Substitutions in a minibinder against a YbhB/YbcL family protein

The target is a YbhB/YbcL family Raf kinase inhibitor-like protein from Microbacteriaceae.

Target sequence: MPGLSTRLGRALRNRRAGERRLAWFRPEFAGPETIVLTSPAFGHLEHMPESTAGRGVGGDVSPALAWTGVPAGAASLTLIVQDHDVPLPVAITHARVAEIAPETTAIAQGGIRGWHGPRPIPGHGPHHYVFQLFALDGSGRVVARGRLDGVYERD

Starting binder sequence: DVEDITERIMVDVVDEVNPEGPAAALAASLKARLAERLERDARSNPRLQDPRVREEVLRLMDEQVDILMQ

Predicted structure:
């Protein structure tokens, strides 16, 4: 017999916070989409490795990331990783790294400070973990951005 | 039984929550709403008038809220 968490996941399967809850869709984070953000661990909209999943589910090790397209004049980068598929009206933040040096082009595996990996409700279907990279100028305005969506599902 | 009651209350209440700040505040608000709904339902459900049953439903709801926020 399925446990209570799986039963709730199934019962709430169609309930999701929604993409609008991501930082990406807030007006203060709008900007040119010139950053190409990638990972050697997974492709866009592909399932992330078990190593990335949170304590009790997987290895809780952040994936490596790489990017191009940060314009001259950027003063810093900010990475925000969010799950917009929880069945509550909030996106869950899995990492937030501010003040990344603007010349930086990669983060090594395990290098996302404050990472706590996916632990989606079993039976709820796929959850999207959206890696959002924002390049900011000296006034804090977003001058470039890029995103990479990873997927994690538990049965 | 107890898990059935817990599931029904939680499914009903999840849609009532509004975002009013950080995720931790949402979790606390949801737990409070669930506790209120449990007390209300106990007025008309003899199973929930047993304090052992109420305590177990409360424990399960609190646990499941934390899981939903992961």
């Amino acid at each position: 017999m399925p446990g209570l968490s799986t039963r709730l996941g199934r019962a709430l399967r169609n309930r999701r916070a929604g993409e609008r809850r991501l930082a990406w869709f807030r007006p203060e984070f709008a900007g040119p989409e010139t950053i190409v953000l990638t990972s050697p661990a997974f492709g866009h909209l592909e399932h992330m490795p078990e190593s990335t999943a949170g304590r009790g589910v997987g290895g809780d090790v952040s994936p490596a990331l790489a990017w191009t397209g940060v314009p001259a004049g950027a003063a810093s980068l900010t990475l925000i990783v969010q799950d917009h598929d929880v069945p509550l009206p909030v996106a869950i933040t899995h990492a937030r790294v501010a003040e990344i040096a603007p010349e930086t082009t990669a983060i090594a595996q395990g290098g996302i400070r404050g990472w706590h990996g996916p632990r989606p409700i079993p039976g709820h279907g796929p959850h999207h973990y959206v890696f959002q990279l924002f390049a900011l100028d000296g006034s804090g305005r977003v001058v470039a951005r890029g995103r990479l969506d990873g997927v994690y599902e538990r049965d | 039984d107890v898990e059935d009651i817990t599931e029904r209350i939680m499914v009903d209440v999840v849609d009532e929550v509004n975002p009013e700040g950080p995720a931790a505040a949402l979790a606390a608000s949801l737990k409070a709403r669930l506790a209120e709904r449990l007390e209300r339902d106990a007025r008309s459900n003899p199973r929930l008038q047993d304090p052992r049953v109420r305590e177990e439903v409360l424990r399960l709801m609190d646990e499941q809220v934390d899981i939903l926020m992961q």

Every structure here is computed, and every outcome rests on predicted interface scores, not on measured affinities; whether any of these designs really binds is unknown.

What happens when I67->A trims a side chain on the binder's third helix? In the parent, here the starting design, I67 only grazes S5 and I121 of the target.

Result: The substitution is tolerated, ranking about level with the parent, which stays as it is. A67 sits at the edge of target R119, and binder E7 loses its contact with target L8. Since I67 has little hold on the target to begin with, there is probably little to lose by shortening it.

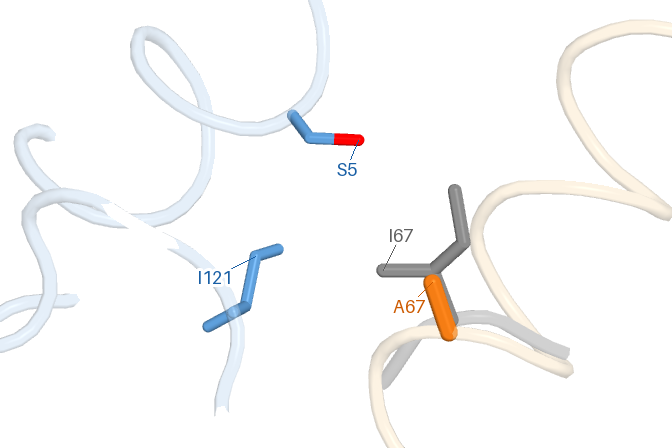
I67->A beside target residues S5 and I121, with the old side chain in gray, the new one in orange and the target in blue. Here and below, any dashes link polar atoms that lie close in one sampled model; some don't hold up in repeat predictions, and the text doesn't count them.

Can the acid at position 7 be one carbon shorter? E7 lies on the binder's first helix, where it forms a salt bridge with target R7 and rests against target L8. The mutant carries E7->D, which keeps the negative charge.

Result: This is predicted to be strongly damaging, and the parent is kept. D7 makes only marginal contact with target L4, R7 and L8. Elsewhere, binder L26 gains target L88 while binder L30 loses it. The likely reason is reach: the charge is unchanged, but the shorter side chain no longer engages R7 or L8 firmly.

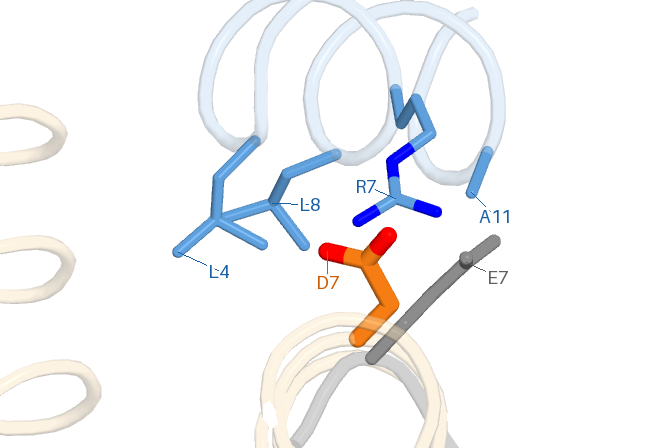
E7->D, shown with target residues L4, R7, L8 and A11.

What do three substitutions do together: D4->W, V11->Y and L30->I? In the parent, D4 on helix 1 pairs with target R7, V11 on the same helix lies against target L12, and L30 on helix 2 covers target L88.

Result: The mutant ranks far worse, and none of the three is carried forward. The model does not settle on a reliable placement for this binder, so there are no new contacts to interpret. The result cannot be assigned to any one substitution.

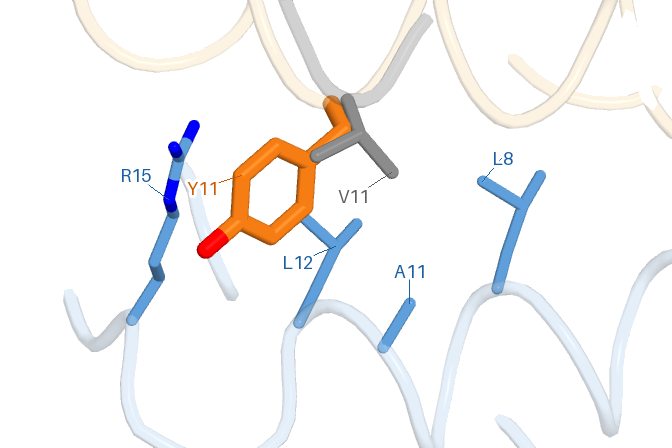
V11->Y, shown with target residues L8, A11, L12 and R15.

How does the parent respond to L26->V, Q64->Y and L68->M in one mutant? L26, on helix 2, touches target P89 and V90. Q64, on helix 3, sits against target L4, S5 and L8 and hydrogen-bonds to S5. L68, further along helix 3, fills a greasy patch made by target P87, L88 and I121.

Result: The combination is disfavored by the calculation, and the parent stands. M68 keeps all three of its predecessor's contacts. V26 trades P89 for L88, and Y64 keeps its neighbors but loses the hydrogen bond to S5. Binder E3, T6 and E7 also lose contacts with the target's first helix. The missing hydrogen bond may contribute, though the three changes cannot be separated.

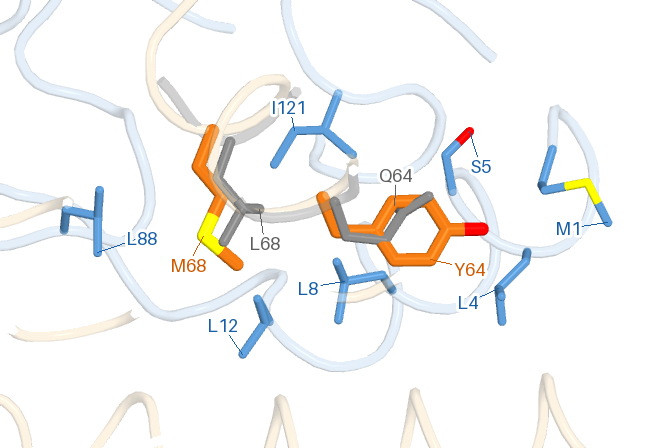
L68->M and Q64->Y, shown with target residues M1, L4, S5, L8, L12, L88 and I121.

What if D15->N, L26->Y and L68->T are made together? The parent's D15, at the end of helix 1, forms a salt bridge with target R15; L26 rests on target P89 and V90; L68 covers target P87, L88 and I121.

Result: Predicted affinity falls sharply, and the parent is unchanged. N15 merely brushes target L12 and R15, Y26 keeps P89 but not V90, and T68 keeps L88 and I121 but not P87. Binder V14 and V17 gain backbone hydrogen bonds to target R15, while E3 loses target L4. One plausible contributor is the smaller, partly polar threonine in a hydrophobic patch, but the trio hides each share.

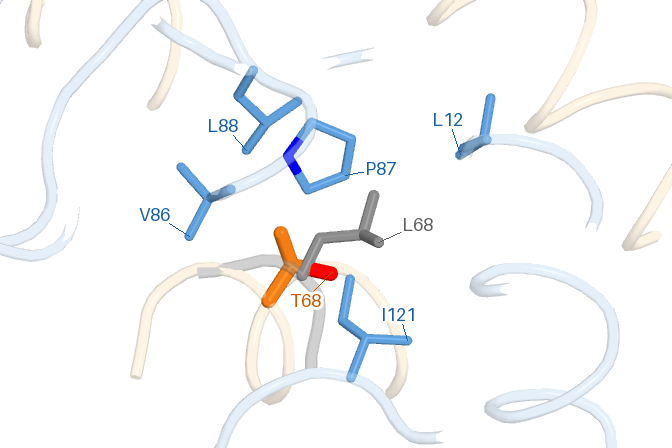
L68->T, shown with target residues L12, V86, P87, L88 and I121.

Does a positive charge suit the binder's C-terminal end? The parent's Q70 hydrogen-bonds to target R119 and lies against it. The mutant has Q70->K.

Result: It ranks worse, so Q70 remains. K70 still lies against R119, and its backbone now hydrogen-bonds to target H94, but the side chain's hydrogen bond to R119 is gone. Like charges now sit close together, and their repulsion is a likely reason for the drop.

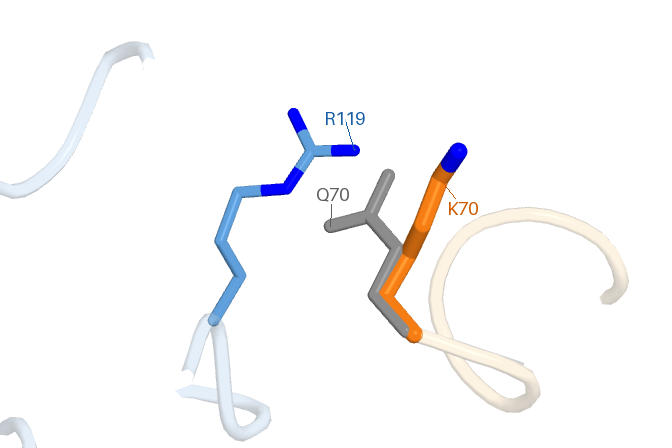
Q70->K, shown with target residue R119.

Is proline needed in the loop between helices 1 and 2? P19 touches target P89 there, and the mutant replaces it by P19->L.

Result: The substitution is predicted to be advantageous, and L19 is carried forward in a new parent. L19 itself hardly meets P89. The gains lie elsewhere: binder E20 forms a salt bridge with target R21, L26 reaches target L88, and L68 reaches target L12. The benefit is therefore probably indirect, perhaps because the loop is freed from proline's rigid ring.

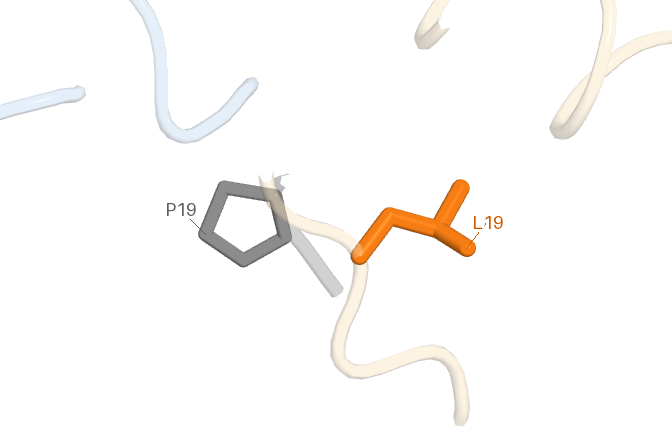
P19->L, with the old binder laid onto the new pose and no target residue close enough to be drawn.

Can Q64 become a short acid? In the parent, this helix 3 residue contacts target L4, S5 and L8 and hydrogen-bonds to S5. The mutant carries Q64->D.

Result: The calculation disfavors it strongly, and Q64 stays. D64 keeps only L8. Binder V14 and V17 pick up contacts with target R15 and P89, but D15, L30 and L68 each lose one. The shorter side chain probably cannot span the same stretch of the target's helix.

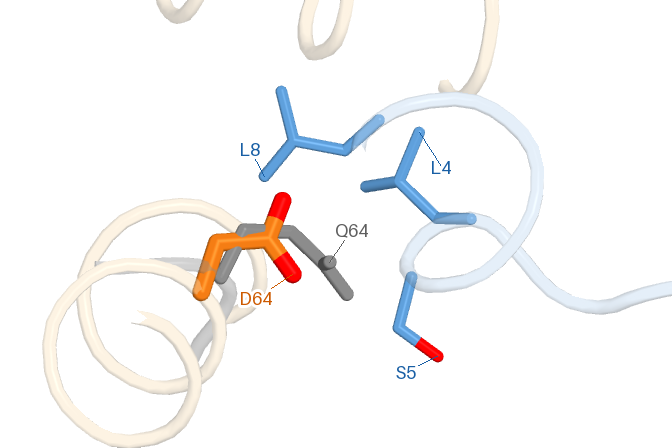
Q64->D, shown with target residues L4, S5 and L8.

With leucine now at position 19, does its greasy side chain matter? L19 only skims target P89, and the mutant swaps it for a small polar residue, L19->S.

Result: The two rank about the same, and L19 is retained. S19 has no lasting contact with the target. Nearby, binder V17 and A25 gain target P89, and N18 hydrogen-bonds to the backbone of target P87; against that, D15 loses its packing on target R15, E20 its salt bridge with R21, and L26 its contact with L88. A side chain so loosely engaged is probably easy to exchange.

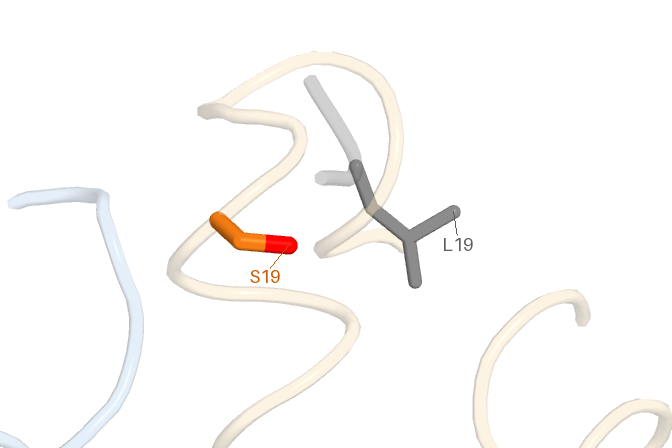
L19->S, with the old binder laid onto the new pose and no target residue close enough to be drawn.

What is the effect of E3->V, D15->S and L60->V combined? E3 touches target L4 and pairs with target R7, D15 pairs with target R15, and L60 on helix 3 rests against target L4.

Result: The mutant ranks far worse and is set aside. V3 and V60 are both reduced to slight contact, V3 with L4 and R7, V60 with L4. S15 hydrogen-bonds through its backbone to target R15, as do V14 and V17, while L68 loses target L12 and P87. Less hydrophobic cover over L4 may play a part, but no single substitution can be blamed.

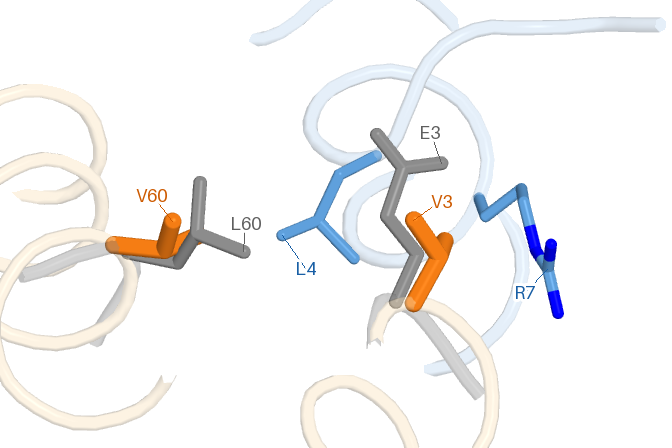
E3->V and L60->V, shown with target residues L4 and R7.

Would a second proline fit beside P22? G21, in the loop leading to helix 2, comes no nearer than the edge of target V90. The mutant has G21->P.

Result: This is predicted to be highly damaging, and glycine is kept. P21 still grazes V90, and binder V17 and E20 even gain packing on target P89 and R21, so the contacts do not explain the loss. Proline's restriction of the backbone is a possible cause.

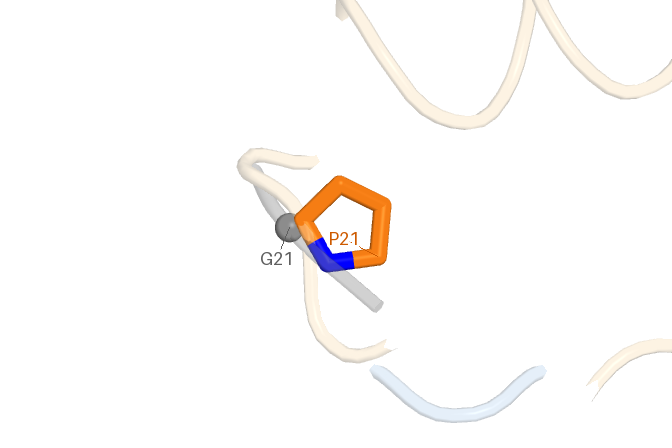
G21->P, with no target residue close enough to be drawn.

Does a longer, more flexible side chain at position 67 help? I67 has only slight contact with target S5 and I121, and the mutant carries I67->M.

Result: It is tolerated, with no real change in rank, and I67 stays. M67 meets the same two residues just as lightly. Binder L68 exchanges target L12 for L88, and M69 gains V90. The position probably sits too far to the side for this change to count.

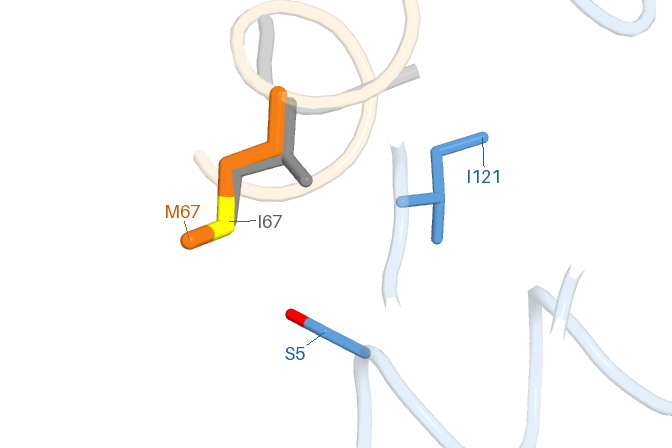
I67->M, shown with target residues S5 and I121.

How does the interface take three more polar residues: D4->S, L60->E and L68->H? In the parent, D4 pairs with target R7, L60 covers target L4, and L68 contacts target L12, P87 and I121.

Result: Predicted affinity falls by a large margin, and the parent is kept. S4 hydrogen-bonds to R7, E60 barely reaches L4, and H68 hydrogen-bonds to target S5 while holding only I121 from the old set. Binder I67 gains a backbone hydrogen bond to R119, but E20, L26 and M69 lose contacts with R21, P89 and I92. Placing a charge opposite greasy L4 is one likely cost, though the changes came together.

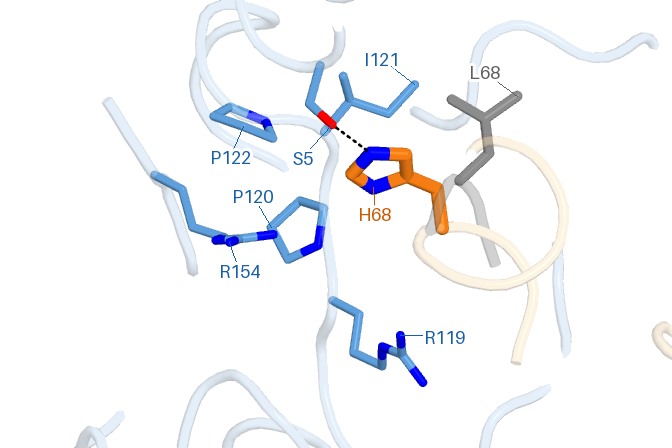
L68->H, with the old binder laid onto the new pose, shown with target residues S5, R119, P120, I121, P122 and R154.

Is the salt bridge from E3 essential? Near the start of helix 1, E3 pairs with target R7 and touches target L4. The mutant has E3->P, which removes the charge.

Result: The calculation finds it about equal to the parent, and E3 is retained. P3 has only faint contact with L4 and R7, while binder L68 gains target L88. Binder D4 and E7 still face R7, which may be why losing one acid costs so little.

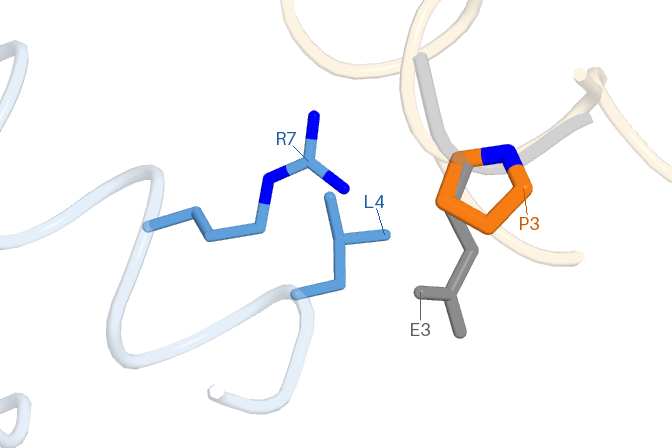
E3->P, shown with target residues L4 and R7.

What follows from M10->R, D15->E and Q70->N in a single mutant? M10 on helix 1 rests on target L8, D15 pairs with target R15, and Q70 hydrogen-bonds to target R119.

Result: It ranks far worse, and none of the three is adopted. The computed binder has no dependable position on the target, so its contacts cannot be read, and the cause stays open.

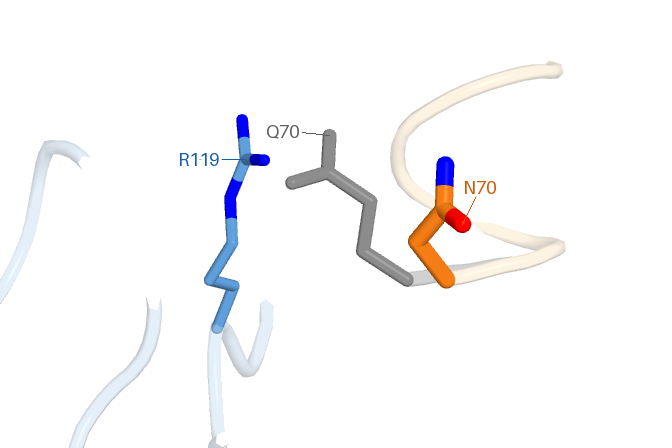
Q70->N, with the mutant laid onto the parent's pose, shown with target residue R119.

Can helix 1 give up three acids at once, through E3->N, E7->L and D15->R? In the parent, E3 and E7 both pair with target R7, and D15 pairs with target R15.

Result: The combination is favored by the calculation, and all three substitutions join L19 in the new parent. N3 has only light contact with L4 and R7. L7 packs against R7 and L8, and R15 hydrogen-bonds to the backbone of target A11. Binder I67 gains I121, and L68 gains L8 and L88 but gives up L12; Q70 loses its hydrogen bond to R119. Leucine's match with greasy L8 is a plausible benefit, but the credit cannot be divided among the three.

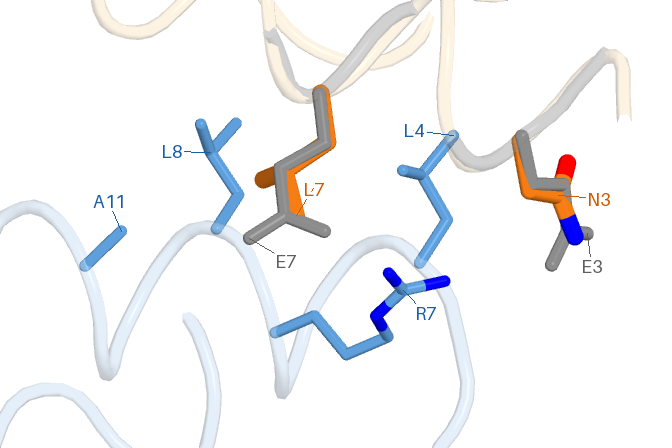
E7->L and E3->N, shown with target residues L4, R7, L8 and A11.

Does a large aromatic residue in the first loop add anything? N18 has no stable contact with the target in the parent. The mutant introduces N18->W.

Result: Despite a wealth of new contacts, it ranks about the same, and N18 stays. W18 covers target R15, R16, A17, P87, L88 and P89 and hydrogen-bonds to the backbone of P87. Meanwhile binder R15 loses its hydrogen bond to A11, E20 its salt bridge with R21, and L26 its contact with L88. Those losses probably offset the gain.

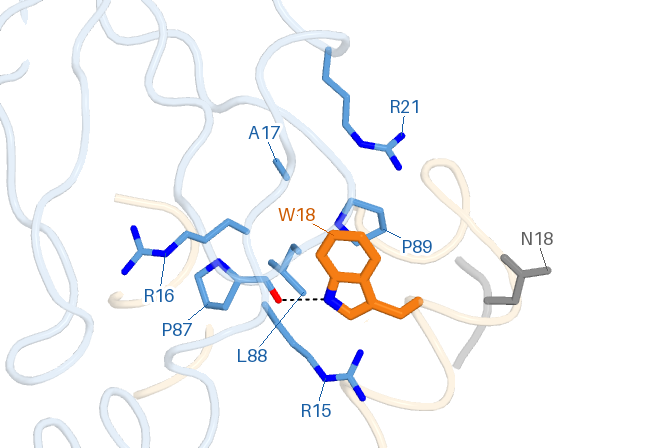
N18->W, shown with target residues R15, R16, A17, R21, P87, L88 and P89.

Is a negative charge acceptable at position 64 if length is preserved? Q64 contacts target L4, S5 and L8 and hydrogen-bonds to S5. The mutant carries Q64->E.

Result: It is tolerated, level with the parent, which keeps Q64. E64 retains every one of those contacts, including the hydrogen bond. Similar length and polarity probably account for the match.

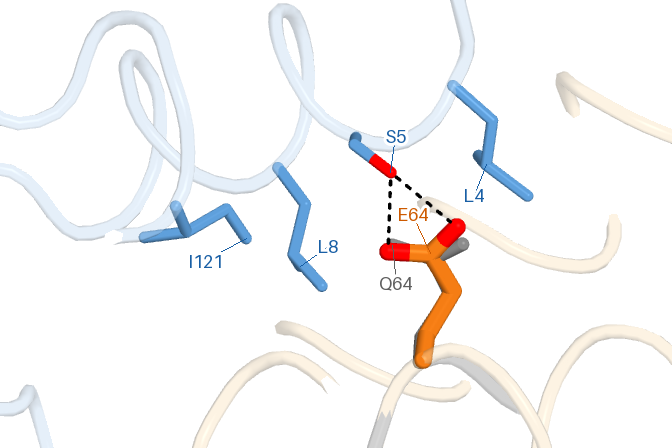
Q64->E, shown with target residues L4, S5, L8 and I121.

Does the shape of the greasy side chain at position 68 matter? L68 touches target L8, P87, L88 and I121, and the mutant has L68->I.

Result: The predicted ranking hardly moves, and L68 remains. I68 touches the same four residues. Binder Q70 regains its hydrogen bond to R119, while I67 loses I121 and M69 loses L88. Isoleucine is as hydrophobic as leucine and about the same size, which probably explains the tie.

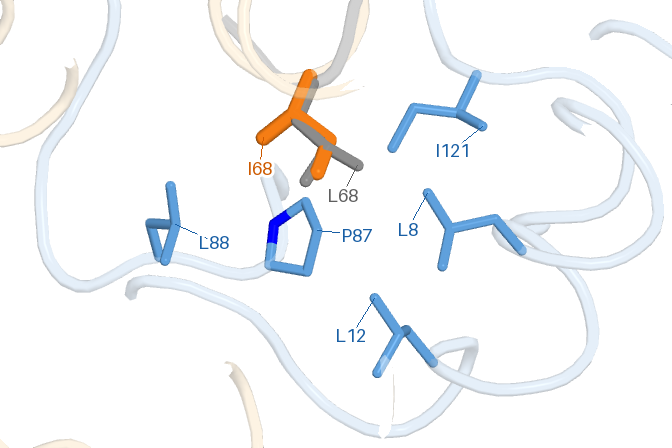
L68->I, shown with target residues L8, L12, P87, L88 and I121.

Which design ranks best overall? It is the parent carrying E3->N, E7->L, D15->R and P19->L, and it is predicted to be better than the starting design.

Final binder sequence: DVNDITLRIMVDVVREVNLEGPAAALAASLKARLAERLERDARSNPRLQDPRVREEVLRLMDEQVDILMQ

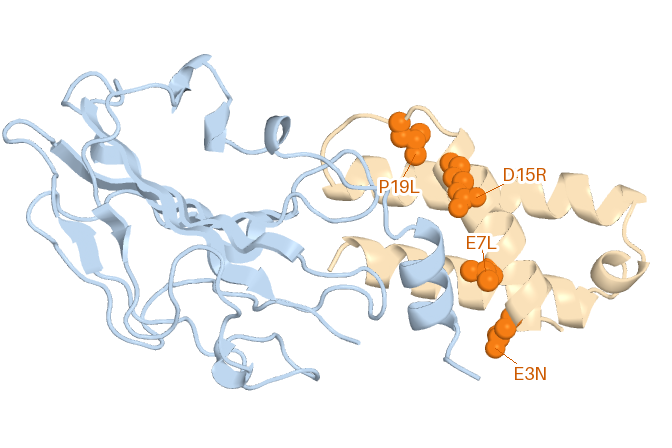
The whole final complex, with the target in pale blue, the binder in pale orange, and the side chains that differ from the start as orange spheres.

What does this target want from a binder? The predictions favor a hydrophobic strip on helix 3 and the end of helix 2, set against target L4, L8, P87, L88, P89 and I121. At position 68, leucine and isoleucine serve equally well, while threonine and histidine appear only in combinations that rank far worse. L26 and L60 also belong to this strip, but their replacements were never tried alone, so keeping them is a cautious choice.

Length matters at two positions facing the target's first helix. Position 64 favors glutamine or glutamate, which reach S5, over the shorter aspartate. Position 7 does poorly with aspartate, while leucine there belongs to a favored trio.

Charge needs care near the target's arginines. Lysine at position 70 is disfavored beside R119, yet arginine at position 15 is part of that same favored trio, so a positive charge is not ruled out everywhere. The acid at position 3 seems dispensable, since proline replaces it without loss.

In the loop, the predictions favor leaving proline out of positions 19 and 21. Positions 18 and 67 tolerate quite different side chains, and the tryptophan result is a reminder that more contact does not always mean a better predicted rank.